Designing a minibinder for ribonuclease P protein component 1

The target is ribonuclease P protein component 1 from Thermoplasma volcanium, or possibly one domain of it. The site spans its N-terminal loop, neighboring strands and a helical stretch near its C terminus.

Target sequence: MIYISEFIGRHVEVIQSSNRYDVGISGQVSFETKNTFEITKGTGKVIVPKEGRIFTFDGKFKVDGSLINYRPEDRLREYRKILKKLGGN

Starting binder, 91 residues: SEAELRAEFRGILVRQSKAVAKHLRQHGDPEGRRLASEFERLANDPNPDFRAVARVIERIRRYFLALPEGQQPREELLRLRLLQALMKALQ

A model of the two together, with the target as the first chain:
């Protein structure tokens, strides 16, 4: 289940953002914090907030960044909360 | 359930150990190759010995940190840190 998976090492693209200048940012996730991804492409890297963005991972998984504002270890423990938010609001 | 969380962690361990092992083998020296093989063997065990996994992670971390600072692989060190954090969270 992608919402509780690790993101480091995956290809990522920002496909929607509350900040329009973030749309189209792509690369490999090189690091993840509670609130951000570090995305590396070539020699450049950028820090992109999760909140308010929709990402694709590995060209197929569409993820609402607002639902994954956790450190990876906390996200694994909080998976039932995440599933409830996906299922119903 | 705790079984579901362990299954998710096992998937993460297999994926991350494969990436780290690939990097270790690309160095071409015997120590890197031994560490890569040990890591993958431990990670691919259907019932991993997490104490042994933790020990090999520390050995690999020390191997990488013994390299000159400009040659230390940042991404692989971050992958190991992720695994250490996840294992601690599952205790």
């Amino acid at each position: 289940m992608i919402y509780i998976s690790e993101f480091i090492g995956r290809h990522v693209e920002v496909i929607q953002s509350s900040n329009r200048y973030d749309v189209g940012i792509s690369g490999q996730v090189s690091f993840e914090t509670k609130n951000t991804f570090e995305i590396t492409k070539g020699t450049g890297k950028v820090i992109v907030p999760k909140e308010g963005r929709i990402f694709t991972f590995d060209g197929k998984f569409k993820v609402d960044g607002s639902l994954i504002n956790y450190r990876p270890e906390d996200r694994l423990r909080e998976y039932r909360k995440i599933l409830k938010k996906l299922g119903g609001n | 359930s705790e079984a579901e969380l362990r299954a998710e962690f096992r998937g993460i361990l297999v994926r991350q150990s494969k990436a780290v092992a690939k990097h270790l083998r690309q160095h071409g020296d015997p120590e890197g190759r031994r560490l890569a093989s040990e890591f993958e063997r431990l990670a691919n065990d259907p019932n991993p010995d997490f104490r042994a996994v933790a020990r090999v992670i520390e050995r690999i971390r020390r191997y990488f940190l013994a390299l000159p600072e400009g040659q230390q692989p940042r991404e692989e060190l971050l992958r190991l840190r992720l695994l250490q954090a996840l294992m601690k969270a599952l205790q």

All structures and binding outcomes here come from computed models of the complex, not from measurement. Each mutant is built from and compared with the current lead, initially the starting binder. Replacements are always in the binder, and target residues are labelled as such.

1. Should I expect arginine 79 to phenylalanine to leave binding intact, or change it? Prediction: Change it, for the worse. Arg79, on helix 4, only grazes target Ile8, Gly9 and Gln28, so its contacts hardly explain why the mutant cannot be placed reliably.

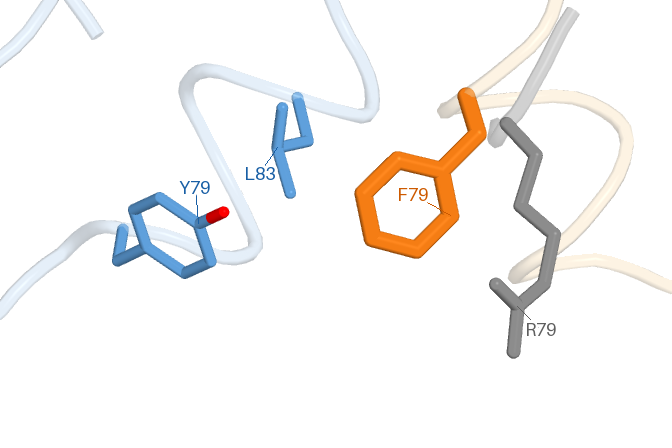
Arginine 79 to phenylalanine, overlaid in the new pose, with the old side chain gray, the new one orange and target Tyr79 and Leu83 blue. These views use one predicted model apiece and draw its polar contacts as dashes; the text follows the consensus of the predictions, so the two can differ.

2. Does arginine 79 to tryptophan leave affinity intact? Prediction: No, affinity drops. Again no dependable pose emerges, suggesting that this position accommodates aromatic rings poorly.

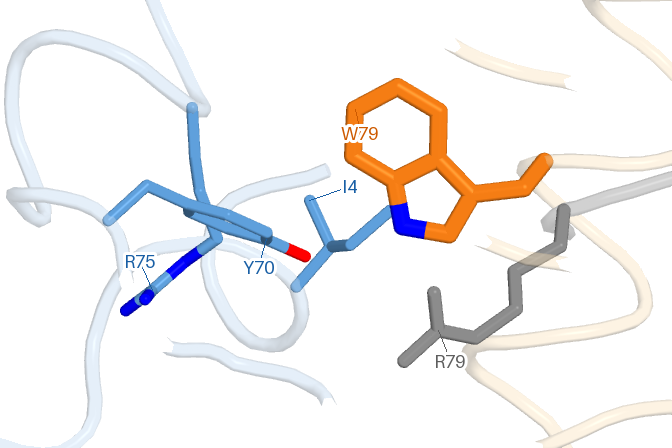
Arginine 79 to tryptophan, overlaid in the new pose, with target Ile4, Tyr70 and Arg75.

3. Is leucine 82 to aspartate expected to enhance or reduce affinity? Prediction: Reduce it. Leu82, on helix 4, rests against target Glu6 and Pro72. The mutant's placement is uncertain, plausibly because a carboxylate removes nonpolar packing and repels that glutamate.

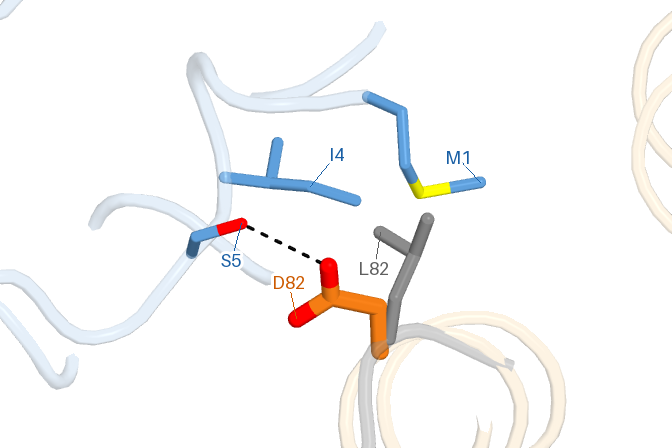
Leucine 82 to aspartate, overlaid in the new pose, with target Met1, Ile4 and Ser5.

4. Suppose someone changes glutamate 75 to glutamine. Is that an upgrade for binding? Prediction: Yes, a large one, and this becomes the current lead. On helix 4, a hydrogen bond to target Gln28 gives way to packing against target Ser30. The binder shifts: its Leu5 and Glu8 reach target Met1, and Glu8 bonds to target Ser5, though some earlier contacts disappear. The gain may reflect this repositioning more than glutamine itself.

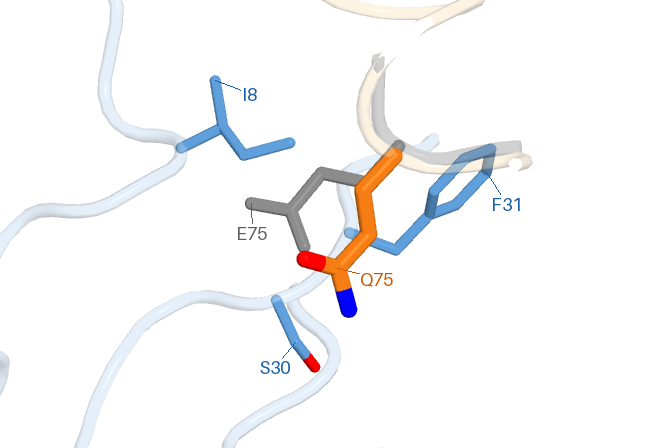
Glutamate 75 to glutamine, overlaid in the new pose, with target Ile8, Ser30 and Phe31.

5. Should I expect isoleucine 12 to asparagine, leucine 78 to aspartate and leucine 82 to tryptophan together to change binding? Prediction: Yes, much for the worse. The original residues cover target Glu6, Ile8, Phe31, Pro72 and Leu76, and the mutant finds no convincing pose. Disrupted nonpolar packing is a likely cause, but no single replacement can be blamed.

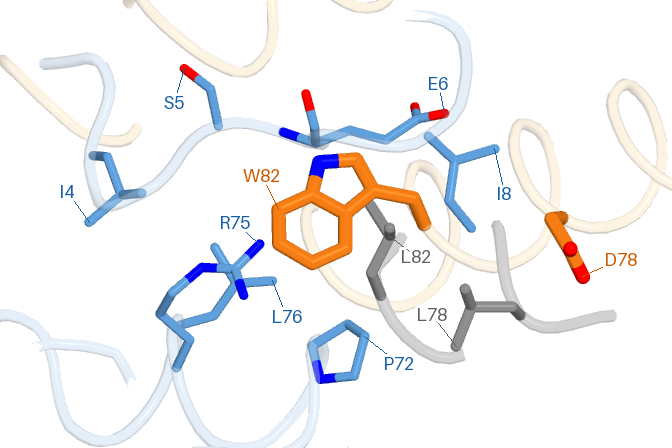
Leucine 82 to tryptophan and leucine 78 to aspartate, with target Glu6, Ile8, Pro72 and Leu76.

6. Does glutamate 8 to histidine leave affinity intact? Prediction: No, affinity increases slightly, and the current lead now carries His8 and Gln75. On helix 1, Glu8 touches target Met1 and bonds to target Ser5. Histidine lies against target Met1, Ile4 and Ser5 and hydrogen-bonds to the backbone of the first two. A polar ring seems to suit this loop.

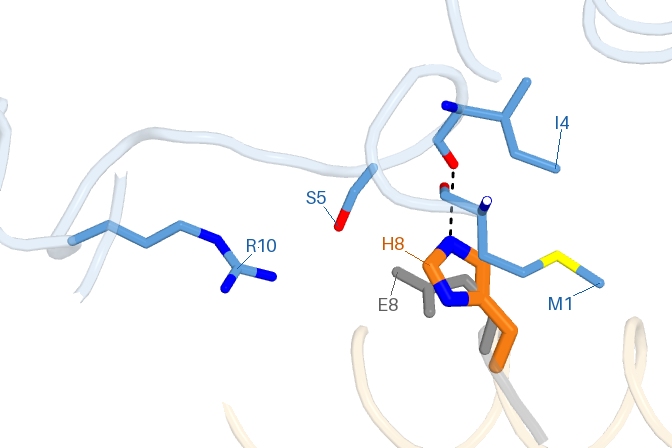
Glutamate 8 to histidine, with target Met1, Ile4 and Ser5.

7. Is alanine 85 to asparagine expected to enhance or reduce affinity? Prediction: Reduce it slightly. Asn85, on helix 4, keeps alanine's contacts with target Glu73 and Arg77 and bonds to that glutamate's backbone. However, binder Arg81 loses packing against target Glu73, and binder Ala89 against target Tyr79, perhaps outweighing the new bond.

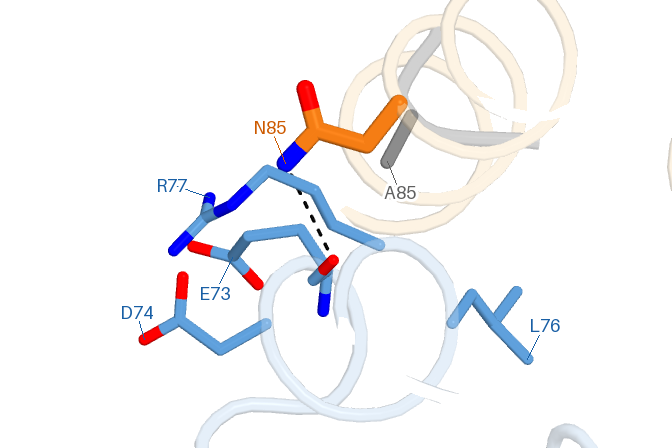
Alanine 85 to asparagine, with target Glu73 and Arg77.

8. Suppose someone changes leucine 82 to asparagine. Is that an upgrade? Prediction: No, a downgrade. Asparagine bonds to target Glu6 and the target Glu73 backbone but leaves target Leu76. Target Glu6 also loses its salt bridge to binder Arg15, hydrogen bond to binder Gln16 and packing with binder Ile12, apparently a poor exchange.

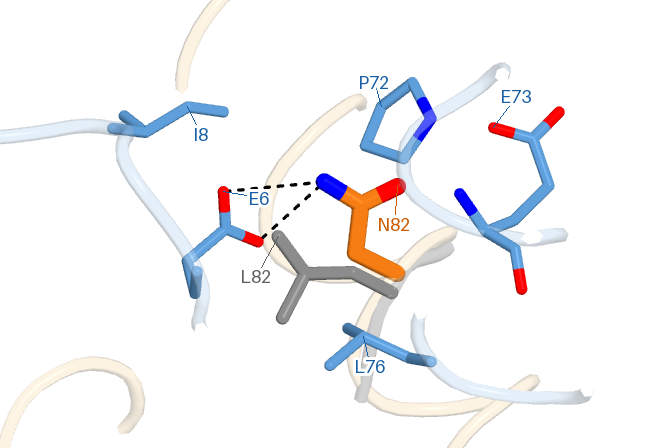
Leucine 82 to asparagine, with target Glu6, Pro72, Glu73 and Leu76.

9. Should I expect isoleucine 12 to lysine, arginine 74 to leucine and leucine 78 to phenylalanine to change binding? Prediction: Yes, much for the worse. No reliable complex emerges. Leucine cannot keep Arg74's salt bridge to target Glu38, and the other replacements may disturb packing around target Glu6 and Phe31. Their effects cannot be separated here.

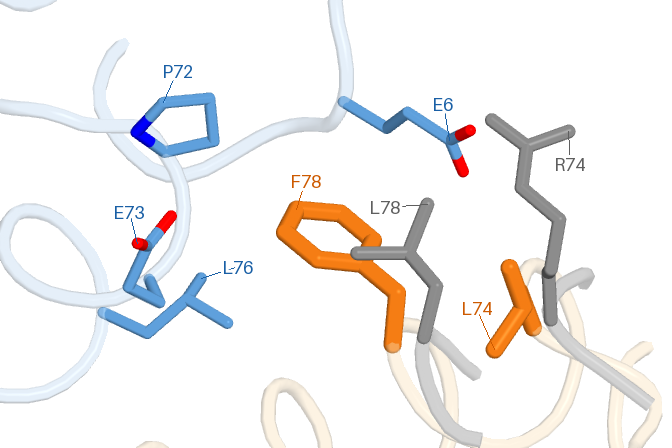
Leucine 78 to phenylalanine and arginine 74 to leucine, overlaid in the new pose, with target Glu6, Pro72, Glu73 and Leu76.

10. Does histidine 8 to tyrosine leave affinity intact? Prediction: Yes, about intact, and His8 stays. Tyrosine keeps the backbone bond to target Met1, loses target Ile4 and bonds to target Ser5. Either polar ring appears to serve.

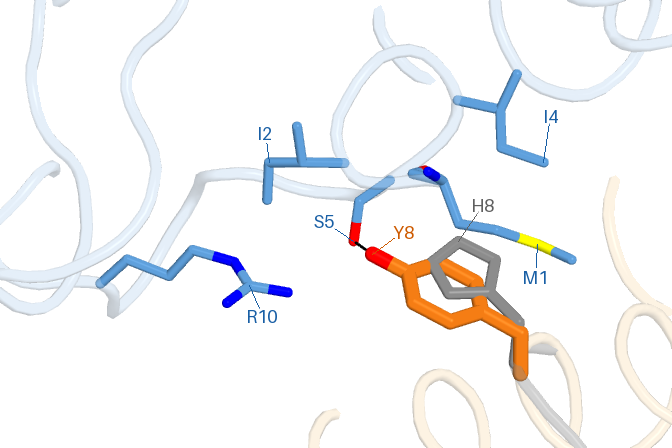
Histidine 8 to tyrosine, with target Met1, Ile4 and Ser5.

11. Is leucine 78 to phenylalanine alone expected to enhance or reduce affinity? Prediction: Reduce it. On helix 4, the ring retains target Ile8, Phe31 and Pro72 and adds target Glu32, but binder Gln16, Arg81 and Leu82 lose contacts. The extra bulk may displace these other residues.

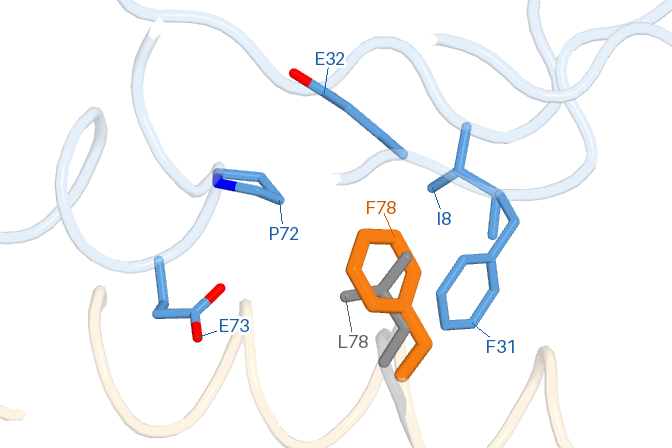
Leucine 78 to phenylalanine, with target Ile8, Phe31, Glu32 and Pro72.

12. Suppose someone combines glutamine 75 to glutamate, leucine 82 to isoleucine and glutamine 84 to arginine. Is that an upgrade? Prediction: No, more of a wash. Ile82 keeps target Glu6 and Pro72 but releases target Leu76, which binder Leu86 picks up, possibly compensating. Glu75 lies near the like-charged target Glu38, while position 84 makes no lasting contact either way.

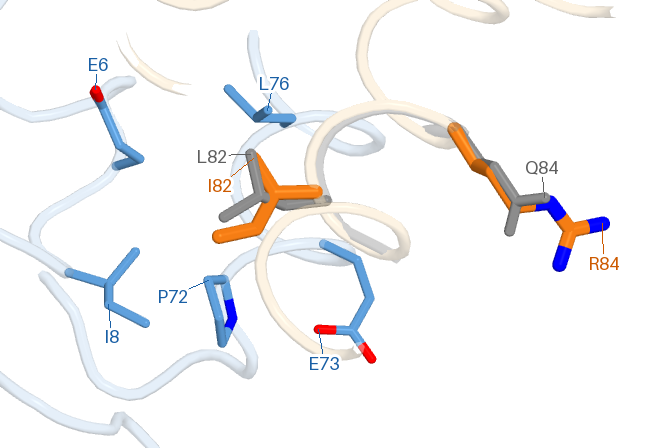
Leucine 82 to isoleucine and glutamine 84 to arginine, with target Glu6, Pro72 and Leu76.

13. Should I expect phenylalanine 9 to tyrosine to leave binding intact, or change it? Prediction: Change it, for the worse. Phe9, on helix 1, nestles against target Ile4 and Tyr79. Tyrosine trades this for a backbone hydrogen bond to target Leu76, suggesting that nonpolar packing is worth more here.

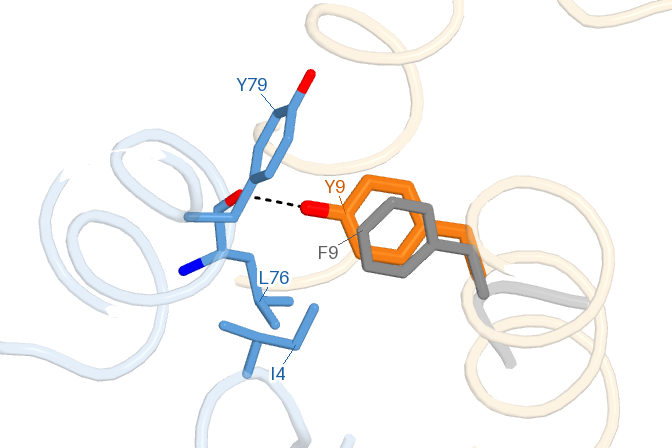
Phenylalanine 9 to tyrosine, with target Ile4, Leu76 and Tyr79.

14. Does leucine 82 to phenylalanine leave affinity intact? Prediction: No, affinity drops. The ring keeps leucine's partners and adds target Ser5, but binder Gln16 loses its hydrogen bonds to target Glu6 and Ile8. Size seems to matter here as well as hydrophobicity.

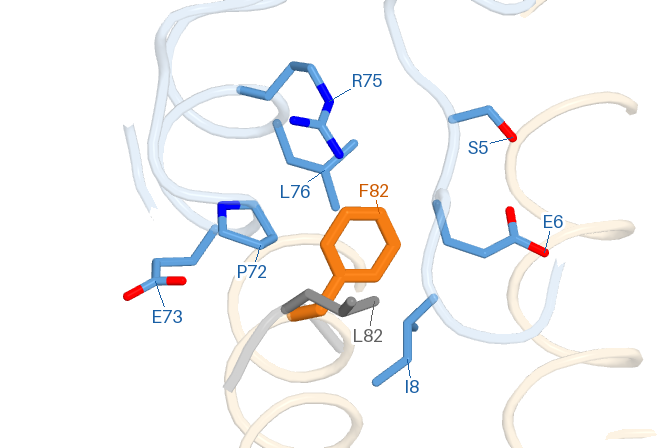
Leucine 82 to phenylalanine, with target Ser5, Glu6, Pro72 and Leu76.

15. Are leucine 5 to valine, glutamine 26 to glutamate and glutamine 75 to glutamate together expected to enhance or reduce affinity? Prediction: Neither. On helix 1, Val5 keeps target Met1 and Tyr79 and exchanges target Leu83 for target Ile4, plausibly an even trade. Position 26 has no steady partner, and Glu75 keeps target Ser30 while losing target Ile8.

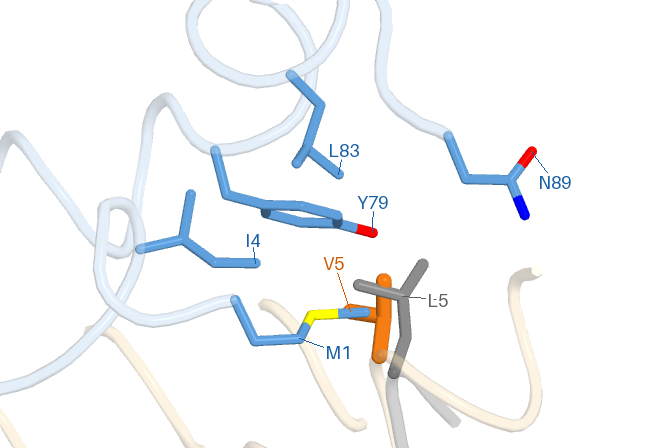
Leucine 5 to valine, with target Met1, Ile4, Tyr79 and Leu83.

16. Suppose someone combines phenylalanine 9 to leucine, arginine 74 to histidine and alanine 89 to leucine. Is that an upgrade? Prediction: No, probably a downgrade. Position 9 loses target Ile4 and Tyr79, and position 74 loses its salt bridge to target Glu38. Leu89 adds contact with target Leu76, seemingly too little to compensate.

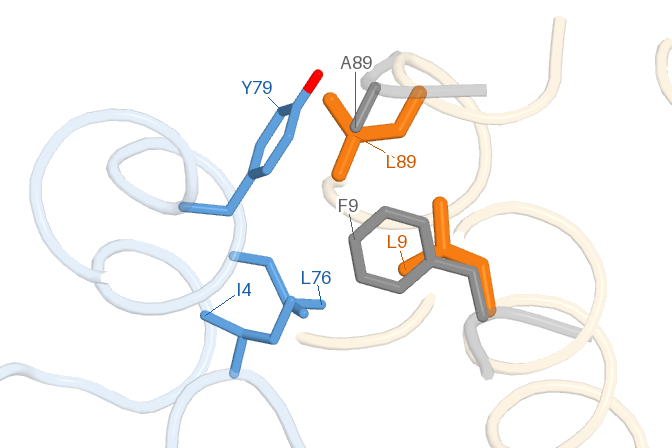
Alanine 89 to leucine and phenylalanine 9 to leucine, with target Ile4, Leu76 and Tyr79.

17. Should I expect glutamine 75 to glutamate, leucine 82 to isoleucine and alanine 89 to valine to change binding? Prediction: Yes, slightly for the better, and all three enter the current lead. Glu75 keeps target Ser30, and target Leu76 again passes from binder position 82 to binder Leu86. Val89 offers target Tyr79 more nonpolar surface than alanine, which may help, though no mutant isolates it.

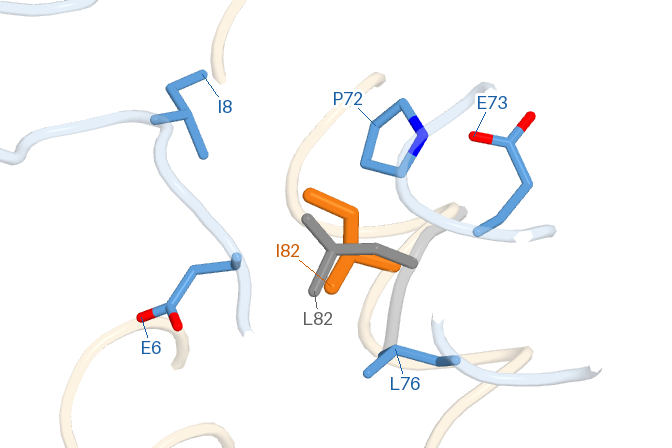
Leucine 82 to isoleucine, with target Glu6, Pro72 and Leu76.

18. Do histidine 8 to methionine, arginine 15 to tyrosine and glutamate 75 to serine leave affinity intact? Prediction: No, affinity drops. Met8 lacks histidine's backbone bonds to target Met1 and Ile4, and Tyr15 gives up the salt bridge to target Glu6. New backbone bonds, from Tyr15 to target Gly9 and from Ser75 to target Ser30, apparently fall short.

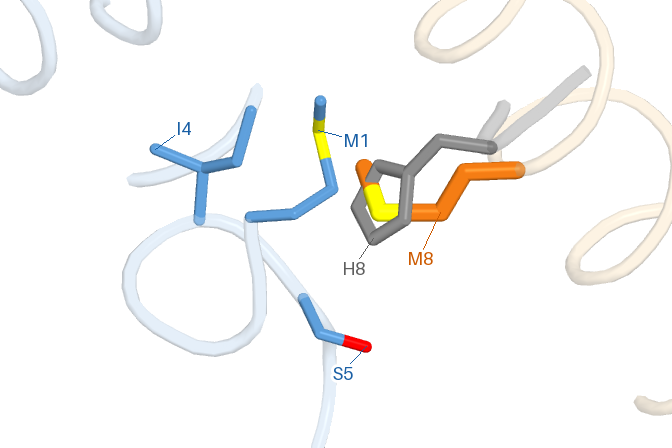
Histidine 8 to methionine, with target Met1, Ile4 and Ser5.

19. Are leucine 67 to methionine, isoleucine 82 to valine and methionine 87 to valine expected to enhance or reduce affinity? Prediction: Neither. Position 67, in a loop, and position 87, on helix 4, make no persistent target contact. Val82 keeps target Pro72 but loses target Glu6, perhaps offset by new packing from binder Ile12 and Glu75.

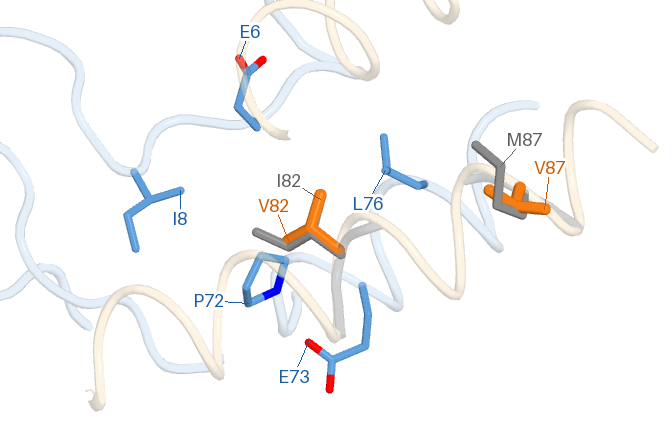
Isoleucine 82 to valine and methionine 87 to valine, with target Glu6, Pro72 and Leu76.

The best design overall is mutant 17: SEAELRAHFRGILVRQSKAVAKHLRQHGDPEGRRLASEFERLANDPNPDFRAVARVIERIRRYFLALPEGQQPREELLRLRILQALMKVLQ

Its interface is modelled with confidence, and its predicted binding is far better than the start's. It carries glutamate 8 to histidine, leucine 82 to isoleucine and alanine 89 to valine. Position 75 is glutamate again, so the glutamine behind the largest gain appears dispensable in this setting, which the contacts do not fully explain.

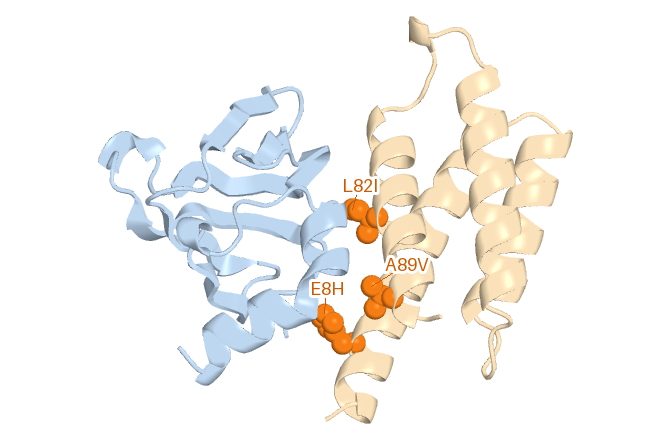
The final complex, with the target pale blue, the binder pale orange and side chains that differ from the start as orange spheres.

The predictions favor a binder that meets this target with helices 1 and 4. On helix 1, they favor a hydrogen-bonding ring at position 8 for the target's N-terminal loop, phenylalanine at 9 against target Ile4 and Tyr79, and leucine or valine at 5. Binder Ile12, Arg15 and Gln16 surround target Glu6 and seem worth keeping, though none is varied alone.

On helix 4, they favor leucine at 78 against target Ile8 and Phe31, an aliphatic residue at 82 against target Pro72, alanine at 85 and a small nonpolar residue at 89 beside target Tyr79. The best model also retains Arg79, Leu86 against target Leu76, and Arg74 paired with target Glu38. The predictions disfavor aromatic bulk at 78, 79 and 82, polar or acidic residues at 82, and hydrogen bonds gained at 9 or 85 at the cost of existing packing.